Client: The target is the bacterial ATP-dependent Clp protease adapter protein ClpS: MPNDPEEKEGRQGDLATERERKVEKARRYKVVFHNDDYTTMEFVVLVLMKFFHRTETEATHIMLSVHHRGHGVAGVYTKDVAETKVAQVQDFAKEHGMPLRLTAEPE

The starting nanobody is: EVQLVESGGRLVRTGGSLRLSCAASGFTVNSAFMGWFRQAPGKEREVVAAIKRGLDFTWHADFVKGRFTISRDNAKNTVYLQMNSLKPEDTAVYYCAALRKISSAEVKWYWGQGTQVTVSS

Predicted starting complex, target first:
């Protein structure tokens, strides 16, 4: 009885998929700020302090990285937390007329 | 020379009110990003409220929203923090700060000396 359709490798794949989900859940994502010509420096500093709990010194350094290098890392979180912070910040920026763009990227 | 001098910190009872003042010299408060910060013993300094250049808007941290109000008096070159419904967890040294652009590529924070606020049970 070499093949039973109900016992095909789908069950083996289900176990591998569950393990992959556990690995992905633990995987760290960085939240990245991207430079633009319209978002003000002080707004970036405020957002970093408000949403990422950065000190004023850390927030200033990250903002300068955004300005000089085109991007800066605000923090590293689980995927769900990183995506939530991106959404919250972009909504906040929109309310204040800033075109600030963030991404959640695998570390 | 840029200077920020805080005043008004004192001991008050839970539920009380207090107004902090920050007198600035060497620049106009209307031309700078101004903020109030606080630092409790053993904790990192945290932003409490901020006011942007001009008259556009203010921002307050969630932990003080509805209780504290930042404001500016351009004629006196002074920024205020009105503190209402004070709680023991508001006990901290309160600092006034300004973020000013030094060059096209650099900014600098200027700080006052701080004023102690103590809220008793």
């Amino acid at each position: 009885m070499p093949n039973d359709p109900e016992e095909k490798e789908g069950r083996q794949g289900d176990l591998a998929t569950e393990r992959e989900r556990k690995v992905e859940k633990a995987r760290r994502y960085k939240v990245v700020f991207h430079n633009d010509d319209y978002t003000t420096m002080e707004f970036v500093v405020l957002v970093l302090m408000k949403f990422f709990h950065r000190t004023e010194t850390e927030a200033t350094h990250i903002m300068l990285s955004v300005h000089h290098r085109g991007h800066g890392v605000a923090g590293v979180y689980t995927k769900d937390v990183a995506e939530t912070k991106v959404a919250q910040v972009q909504d906040f920026a929109k309310e204040h007329g800033m075109p600030l763009r963030l991404t959640a990227e695998p570390e | 020379e840029v200077q920020l001098v805080e005043s008004g910190g004192r001991l008050v009872r839970t539920g009380g009110s207090l107004r902090l003042s920050c007198a600035a010299s060497g620049f106009t408060v209307n031309s700078a990003f101004m903020g109030w910060f606080r630092q409790a013993p053993g904790k990192e300094r945290e932003v409490v409220a901020a006011i942007k250049r001009g008259l556009d808007f203010t921002w307050h941290a969630d932990f003080v929203k509805g209780r504290f109000t930042i404001s500016r008096d351009n004629a006196k070159n002074t920024v205020y923090l009105q503190m209402n419904s004070l709680k023991p967890e508001d006990t901290a040294v309160y600092y006034c700060a300004a973020l000013r652009k030094i060059s096209s590529a650099e900014v600098k924070w200027y700080w006052g000396q701080g004023t102690q606020v103590t809220v008793s049970s």

Consultant: All structures and binding changes here are computed by a model that assesses predicted interfaces, and none is measured.

Client: Numbering sequentially along each chain, what do the binder swaps R53L and W59Y do?

Consultant: Both sit in CDR2. R53 forms a salt bridge with target E42, and W59 rests against target L46, K50 and F92. The mutant is expected to reduce affinity and has no reliable pose. Losing the charge pair or shrinking the ring could each be responsible.

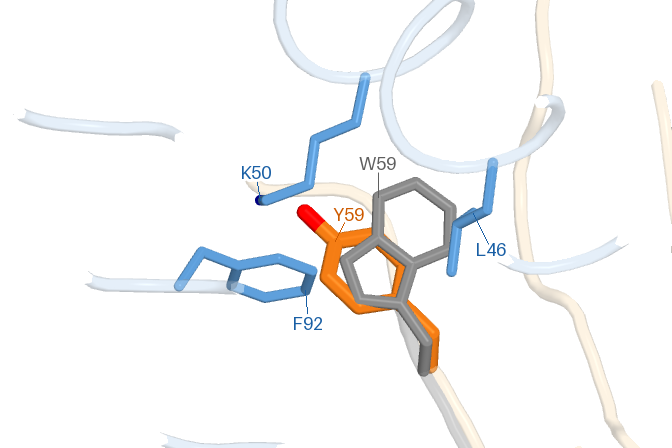
W59Y overlaid on the earlier pose near target L46, K50 and F92, with the old side chain gray, the new one orange and target residues blue. Throughout, dashed lines are the polar contacts of just the one model drawn; only those that persist from model to model count as bonds in the text.

Client: What about K52A in CDR2 with A105Y in CDR3?

Consultant: K52 only grazes target M98, as A105 does target L64 and H68. The modelled interaction gets stronger, so this becomes the parent sequence. A52 has no stable contact, while Y105 lies against H68 and makes a backbone hydrogen bond to it. That may help, but so may removing the lysine.

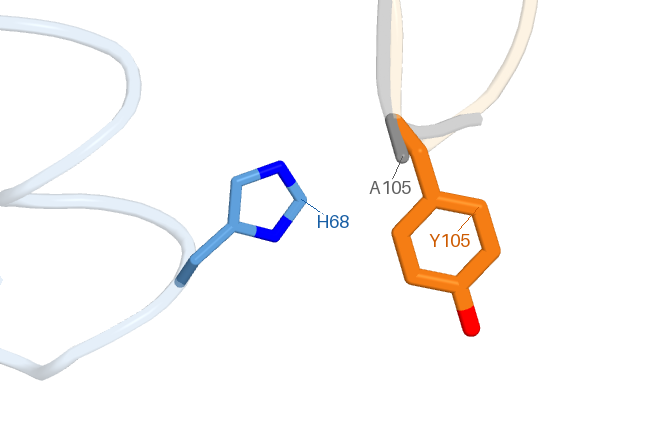
A105Y beside target H68.

Client: How does A50Q fare?

Consultant: A50, in CDR2, lightly brushes target L46. The predicted loss is large. No dependable pose emerges, but glutamine may be too long and polar for the space beside that leucine.

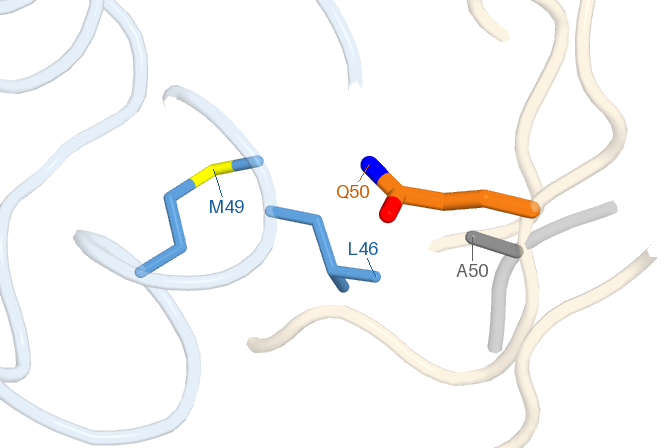
A50Q with target L46 and M49.

Client: And L99T together with W109M?

Consultant: In CDR3, L99 contacts target E42 and V45, while W109 leans on target E56 and hydrogen-bonds to T60. This mutant badly underperforms in silico and cannot be placed with confidence. Threonine offers less nonpolar surface, and methionine lacks tryptophan's ring and hydrogen-bond donor, so either swap could be costly.

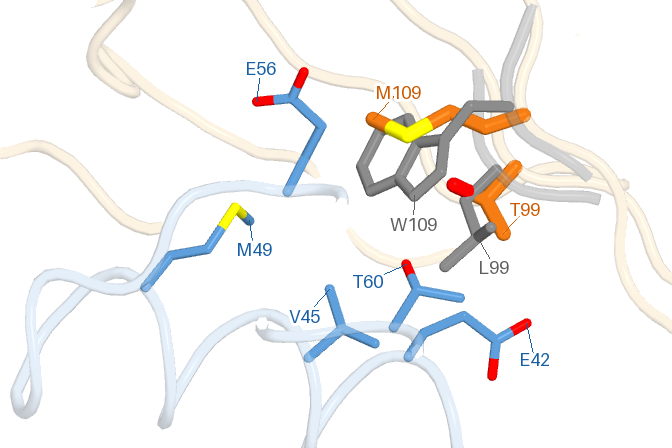
L99T and W109M overlaid on the earlier pose, with target E42, V45, E56 and T60.

Client: What happens with Y105L?

Consultant: Y105 has its packing and backbone hydrogen bond with target H68. Predicted affinity is essentially unchanged, and the parent sequence keeps tyrosine. Leucine preserves both contacts, suggesting that they need no aromatic ring. Elsewhere, binder F57 picks up target F43.

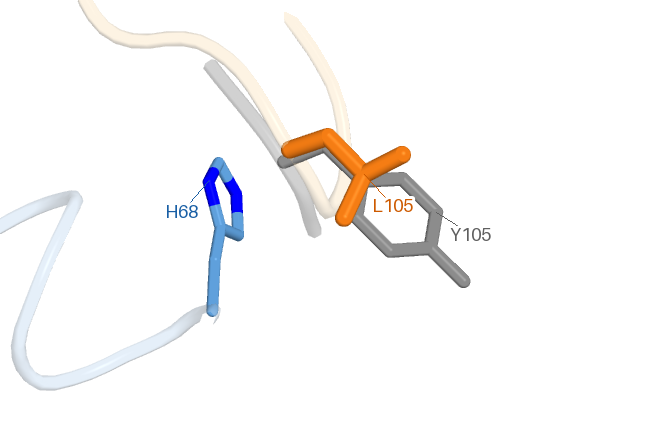
Y105L next to target H68.

Client: What does K101F do in CDR3?

Consultant: K101 has no consistent partner on the target. The swap is expected to enhance affinity, and it joins the parent sequence. F101 settles against target M41 and E42, probably covering the methionine and the glutamate's carbon chain better than a flexible lysine can. Binder R53 also gains a backbone hydrogen bond to E42, binder F57 meets target F43, and binder S104 shifts its backbone hydrogen bond from target H67 to H68.

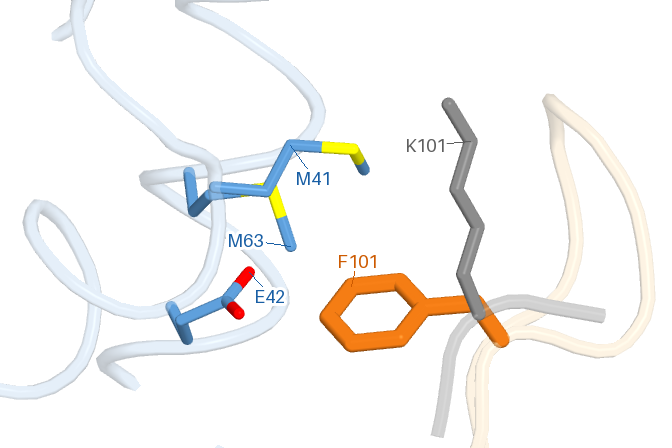
K101F among target M41, E42 and M63.

Client: Suppose that ring gains a hydroxyl, with F101Y?

Consultant: Compared with phenylalanine resting on target M41 and E42, tyrosine is inferior by the score. It keeps M41 and hydrogen-bonds to E42, and binder W109 gains target M49, but binder R53 loses its backbone bond to E42. The hydroxyl may disturb the arrangement around that glutamate, so a new hydrogen bond need not be a net benefit.

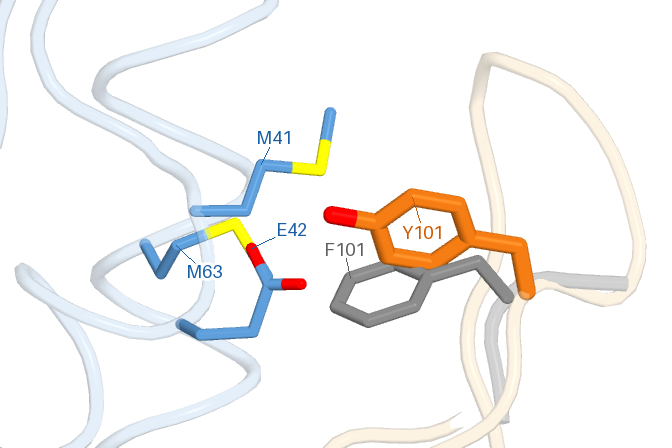
F101Y with target M41, E42 and M63.

Client: How about Y105S plus W109N?

Consultant: Y105 touches target H68. W109 lies against target E56 and hydrogen-bonds to its backbone and to T60. The modelled interaction gets much weaker, with no trustworthy pose. Asparagine probably cannot fill the tryptophan's place, although the serine may contribute too.

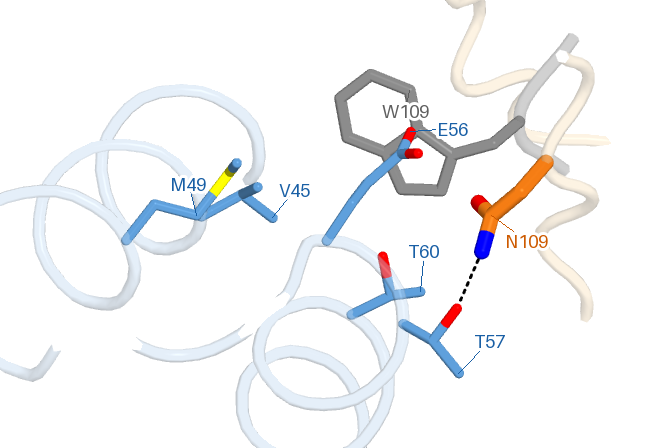
W109N near target V45, M49, E56 and T60.

Client: And F101W with Y105D?

Consultant: F101 covers target M41 and E42, and Y105 meets target H68. The pair underperforms in silico. W101 keeps M41 but trades E42 for target L64 and H67, while D105 still touches H68. The backbone bonds from binder R53 to E42 and binder S104 to H68 disappear. The larger ring may shift the loop, though the aspartate's effect cannot be separated out.

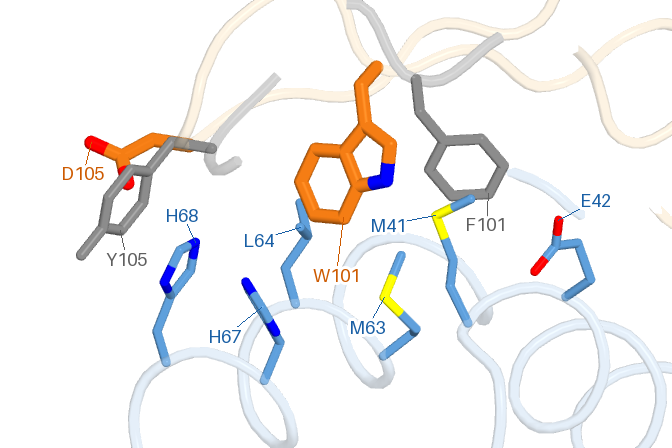
F101W and Y105D with target M41, E42, L64, H67 and H68.

Client: What if F57N accompanies F101Y?

Consultant: F57, in CDR2, sits against target F43, L46 and H96, and F101 against target M41 and E42. The result is a predicted loss. N57 merely skims H96, while Y101 repeats its earlier contact changes. F101Y is unfavorable alone, so the cost of removing the ring at 57 is unclear here.

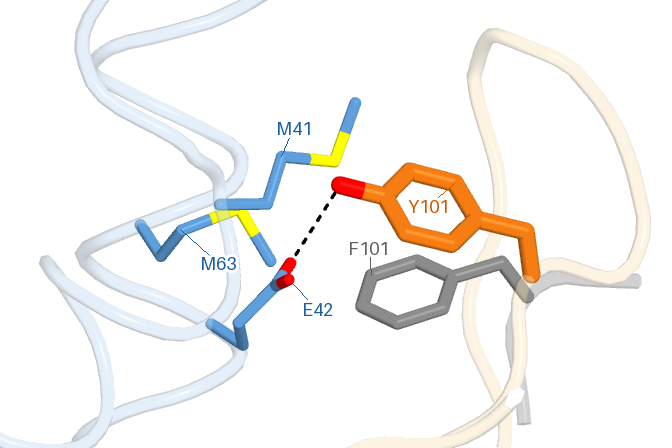
F101Y beside target M41, E42 and M63.

Client: How do L55R and Y105R behave together?

Consultant: L55, in CDR2, has no lasting target contact, and Y105 rests on target H68. This mutant outperforms the parent sequence in silico and replaces it. Neither arginine holds a steady contact, so the contacts do not explain the gain. Longer-range attraction to acidic target residues is possible, but neither swap can take individual credit.

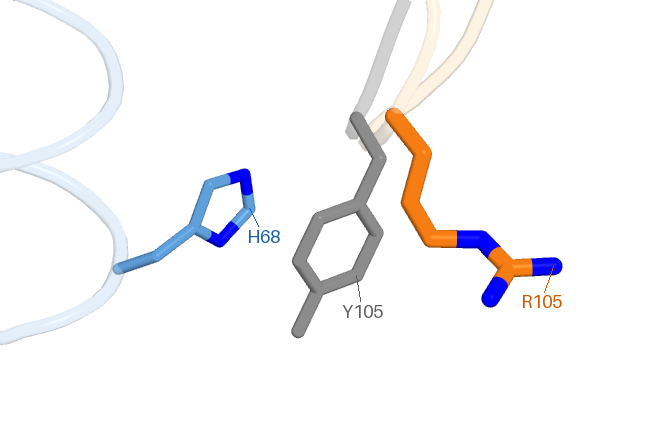
Y105R near target H68.

Client: What about F33Y with A52R?

Consultant: F33, in CDR1, presses against target E42, which A52 only just reaches. These swaps are expected to reduce affinity sharply, and the pose is uncertain. Both add bulk and polarity, which might crowd the area around E42.

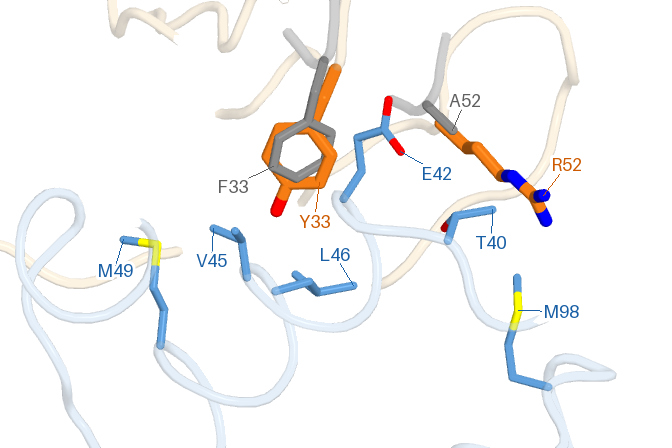
F33Y and A52R with target E42, V45, L46, M49 and M98.

Client: And F33K by itself?

Consultant: That replaces the ring against target E42 with a positive charge. The mutant is far inferior by the score and has no convincing pose. Lysine could in principle pair with glutamate, but target V45, L46 and M49 are nearby, and this spot seems to need nonpolar packing.

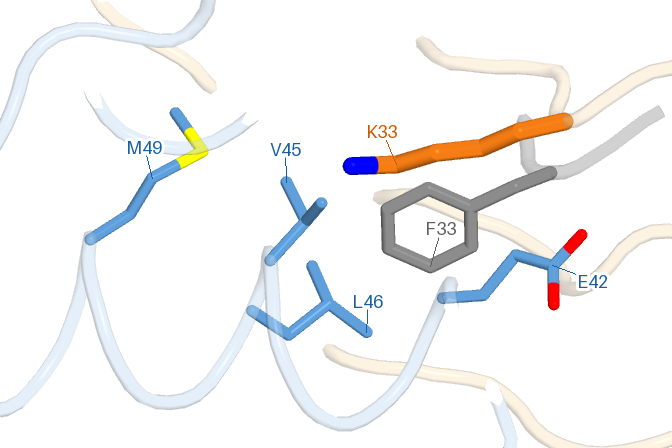
F33K among target E42, V45, L46 and M49.

Client: What does F33L give?

Consultant: The same ring on target E42 now gives way to a branched nonpolar chain. The modelled interaction gets weaker. L33 touches E42 and target L46, but binder W59 loses its own L46 contact. The milder loss than with lysine suggests that nonpolar character matters, with the flat ring fitting best.

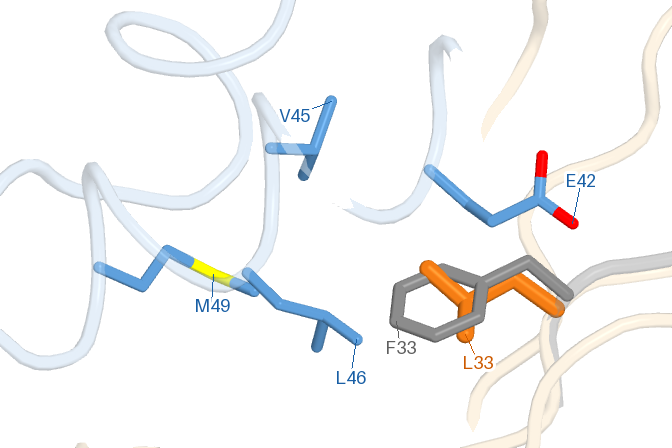
F33L with target E42, V45, L46 and M49.

Client: How does F57I compare?

Consultant: F57 spans target F43, L46 and H96. Isoleucine brings a predicted loss. It retains only a glancing contact with H96, although binder W109 gains target M49. A shorter, branched side chain apparently cannot cover this patch, even though it is hydrophobic.

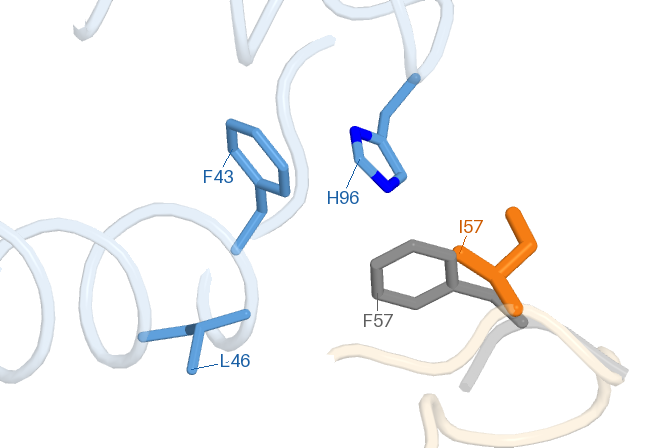
F57I beside target F43, L46 and H96.

Client: What about R53G and S104R?

Consultant: R53 engages target E42 through a salt bridge, packing and a backbone hydrogen bond, while S104 has a backbone bond to target H68. The mutant underperforms heavily in silico. R104 keeps that bond, but G53 has no stable contact. Binder F101 and R105 gain target M63 and H68, respectively, while binder D62 loses its salt bridge to target K50 and binder W109 its bond to the target E56 backbone. Losing R53 is the likelier cause, though it is not isolated.

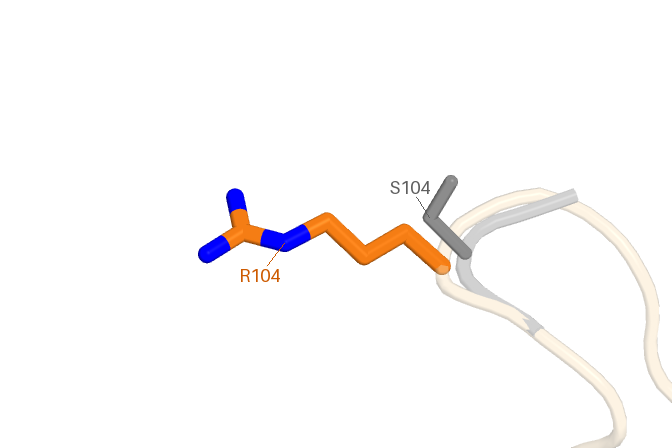
S104R, with no target residue close enough to draw.

Client: And R53G paired with F101L?

Consultant: Both original residues contact target E42, and F101 also covers target M41. The predicted loss is again large. G53 lets go of the target and L101 keeps only M41. Binder W109 loses its bond to the target E56 backbone, although binder R105 and V107 pick up target H68 and M63. Stripping two partners from E42 plausibly outweighs those additions.

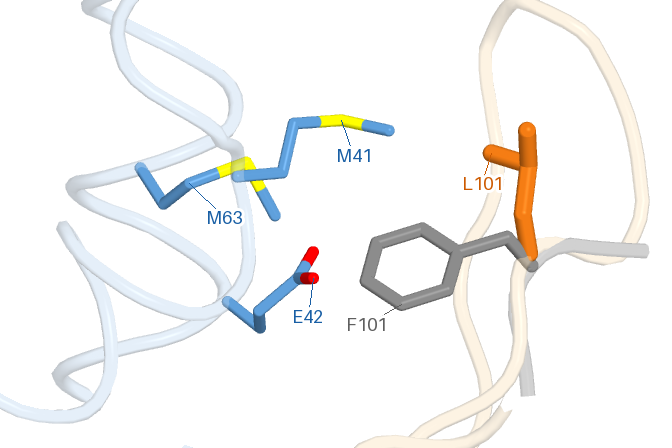
F101L with target M41, E42 and M63.

Client: What comes of F57Y?

Consultant: It adds a hydroxyl to the ring lying on target F43, L46 and H96. The swap is expected to reduce affinity. Y57 holds only H96, perhaps because accommodating the polar group pulls the ring off the two hydrophobic residues.

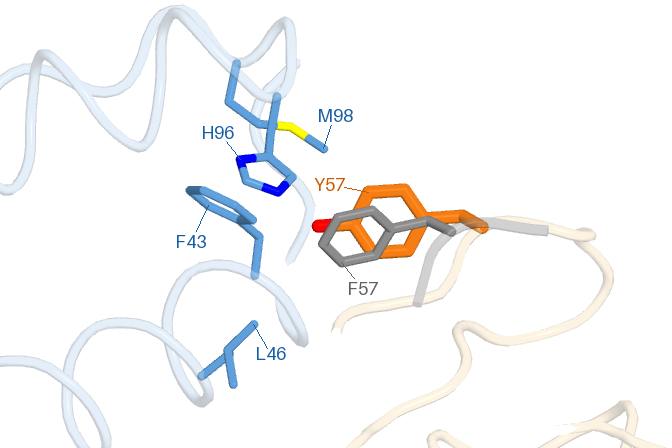
F57Y near target F43, L46, H96 and M98.

Client: And F101I with S104G?

Consultant: F101 lies on target M41 and E42, and S104 makes its backbone bond to target H68. The modelled interaction gets far weaker. I101 keeps only M41, and G104 just skirts target M41, H67 and H68. Binder R53 loses its backbone bond to E42, while binder V107 gains target M63. Reduced coverage of E42 and a floppier loop could both contribute.

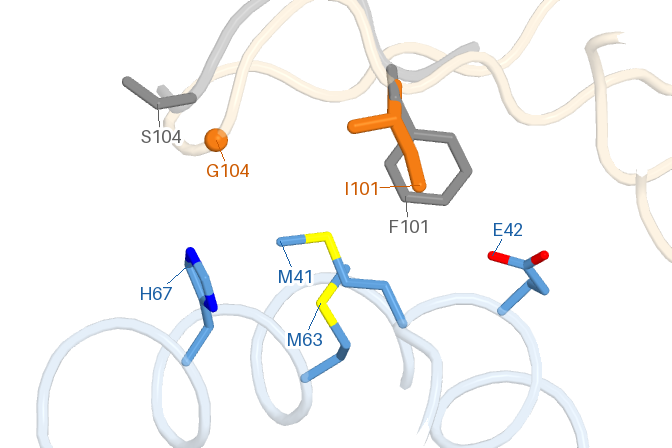
F101I and S104G with target M41, E42, M63 and H67.

Client: Which design ranks highest overall?

Consultant: The one carrying K52A, L55R, K101F and A105R relative to the start. It is far superior to the starting nanobody by the score, with moderate confidence in its predicted interface: EVQLVESGGRLVRTGGSLRLSCAASGFTVNSAFMGWFRQAPGKEREVVAAIARGRDFTWHADFVKGRFTISRDNAKNTVYLQMNSLKPEDTAVYYCAALRFISSREVKWYWGQGTQVTVSS

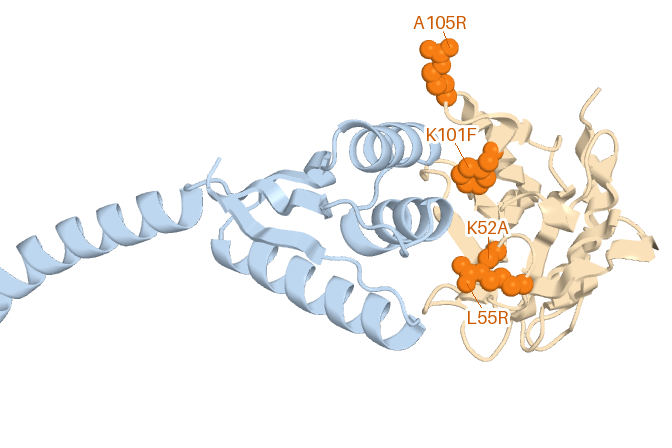
The whole final complex, with the target pale blue, the binder pale orange and side chains that differ from the start as orange spheres.

Client: So what does this target want from a binder?

Consultant: The predictions favor surrounding E42, on a target helix, with binder R53 for charge pairing and phenylalanines at 33 and 101 for packing. They also favor phenylalanine at binder 57, across target F43, L46 and H96. Single swaps support all three rings.

The modelled interface also rests on binder W59 over target L46, K50 and F92, binder L99 on target V45, and binder W109 at target E56 and T60, although these, like R53, are only changed in pairs. Framework residues R45 and D62 add salt bridges to target E56 and K50. Binder 105 looks more permissive, accepting tyrosine, leucine or, alongside R55, arginine.

The predictions argue for keeping binder 50 small, and against removing R53, shrinking W109, or trading the three phenylalanines for aliphatic, charged or hydroxyl-bearing side chains.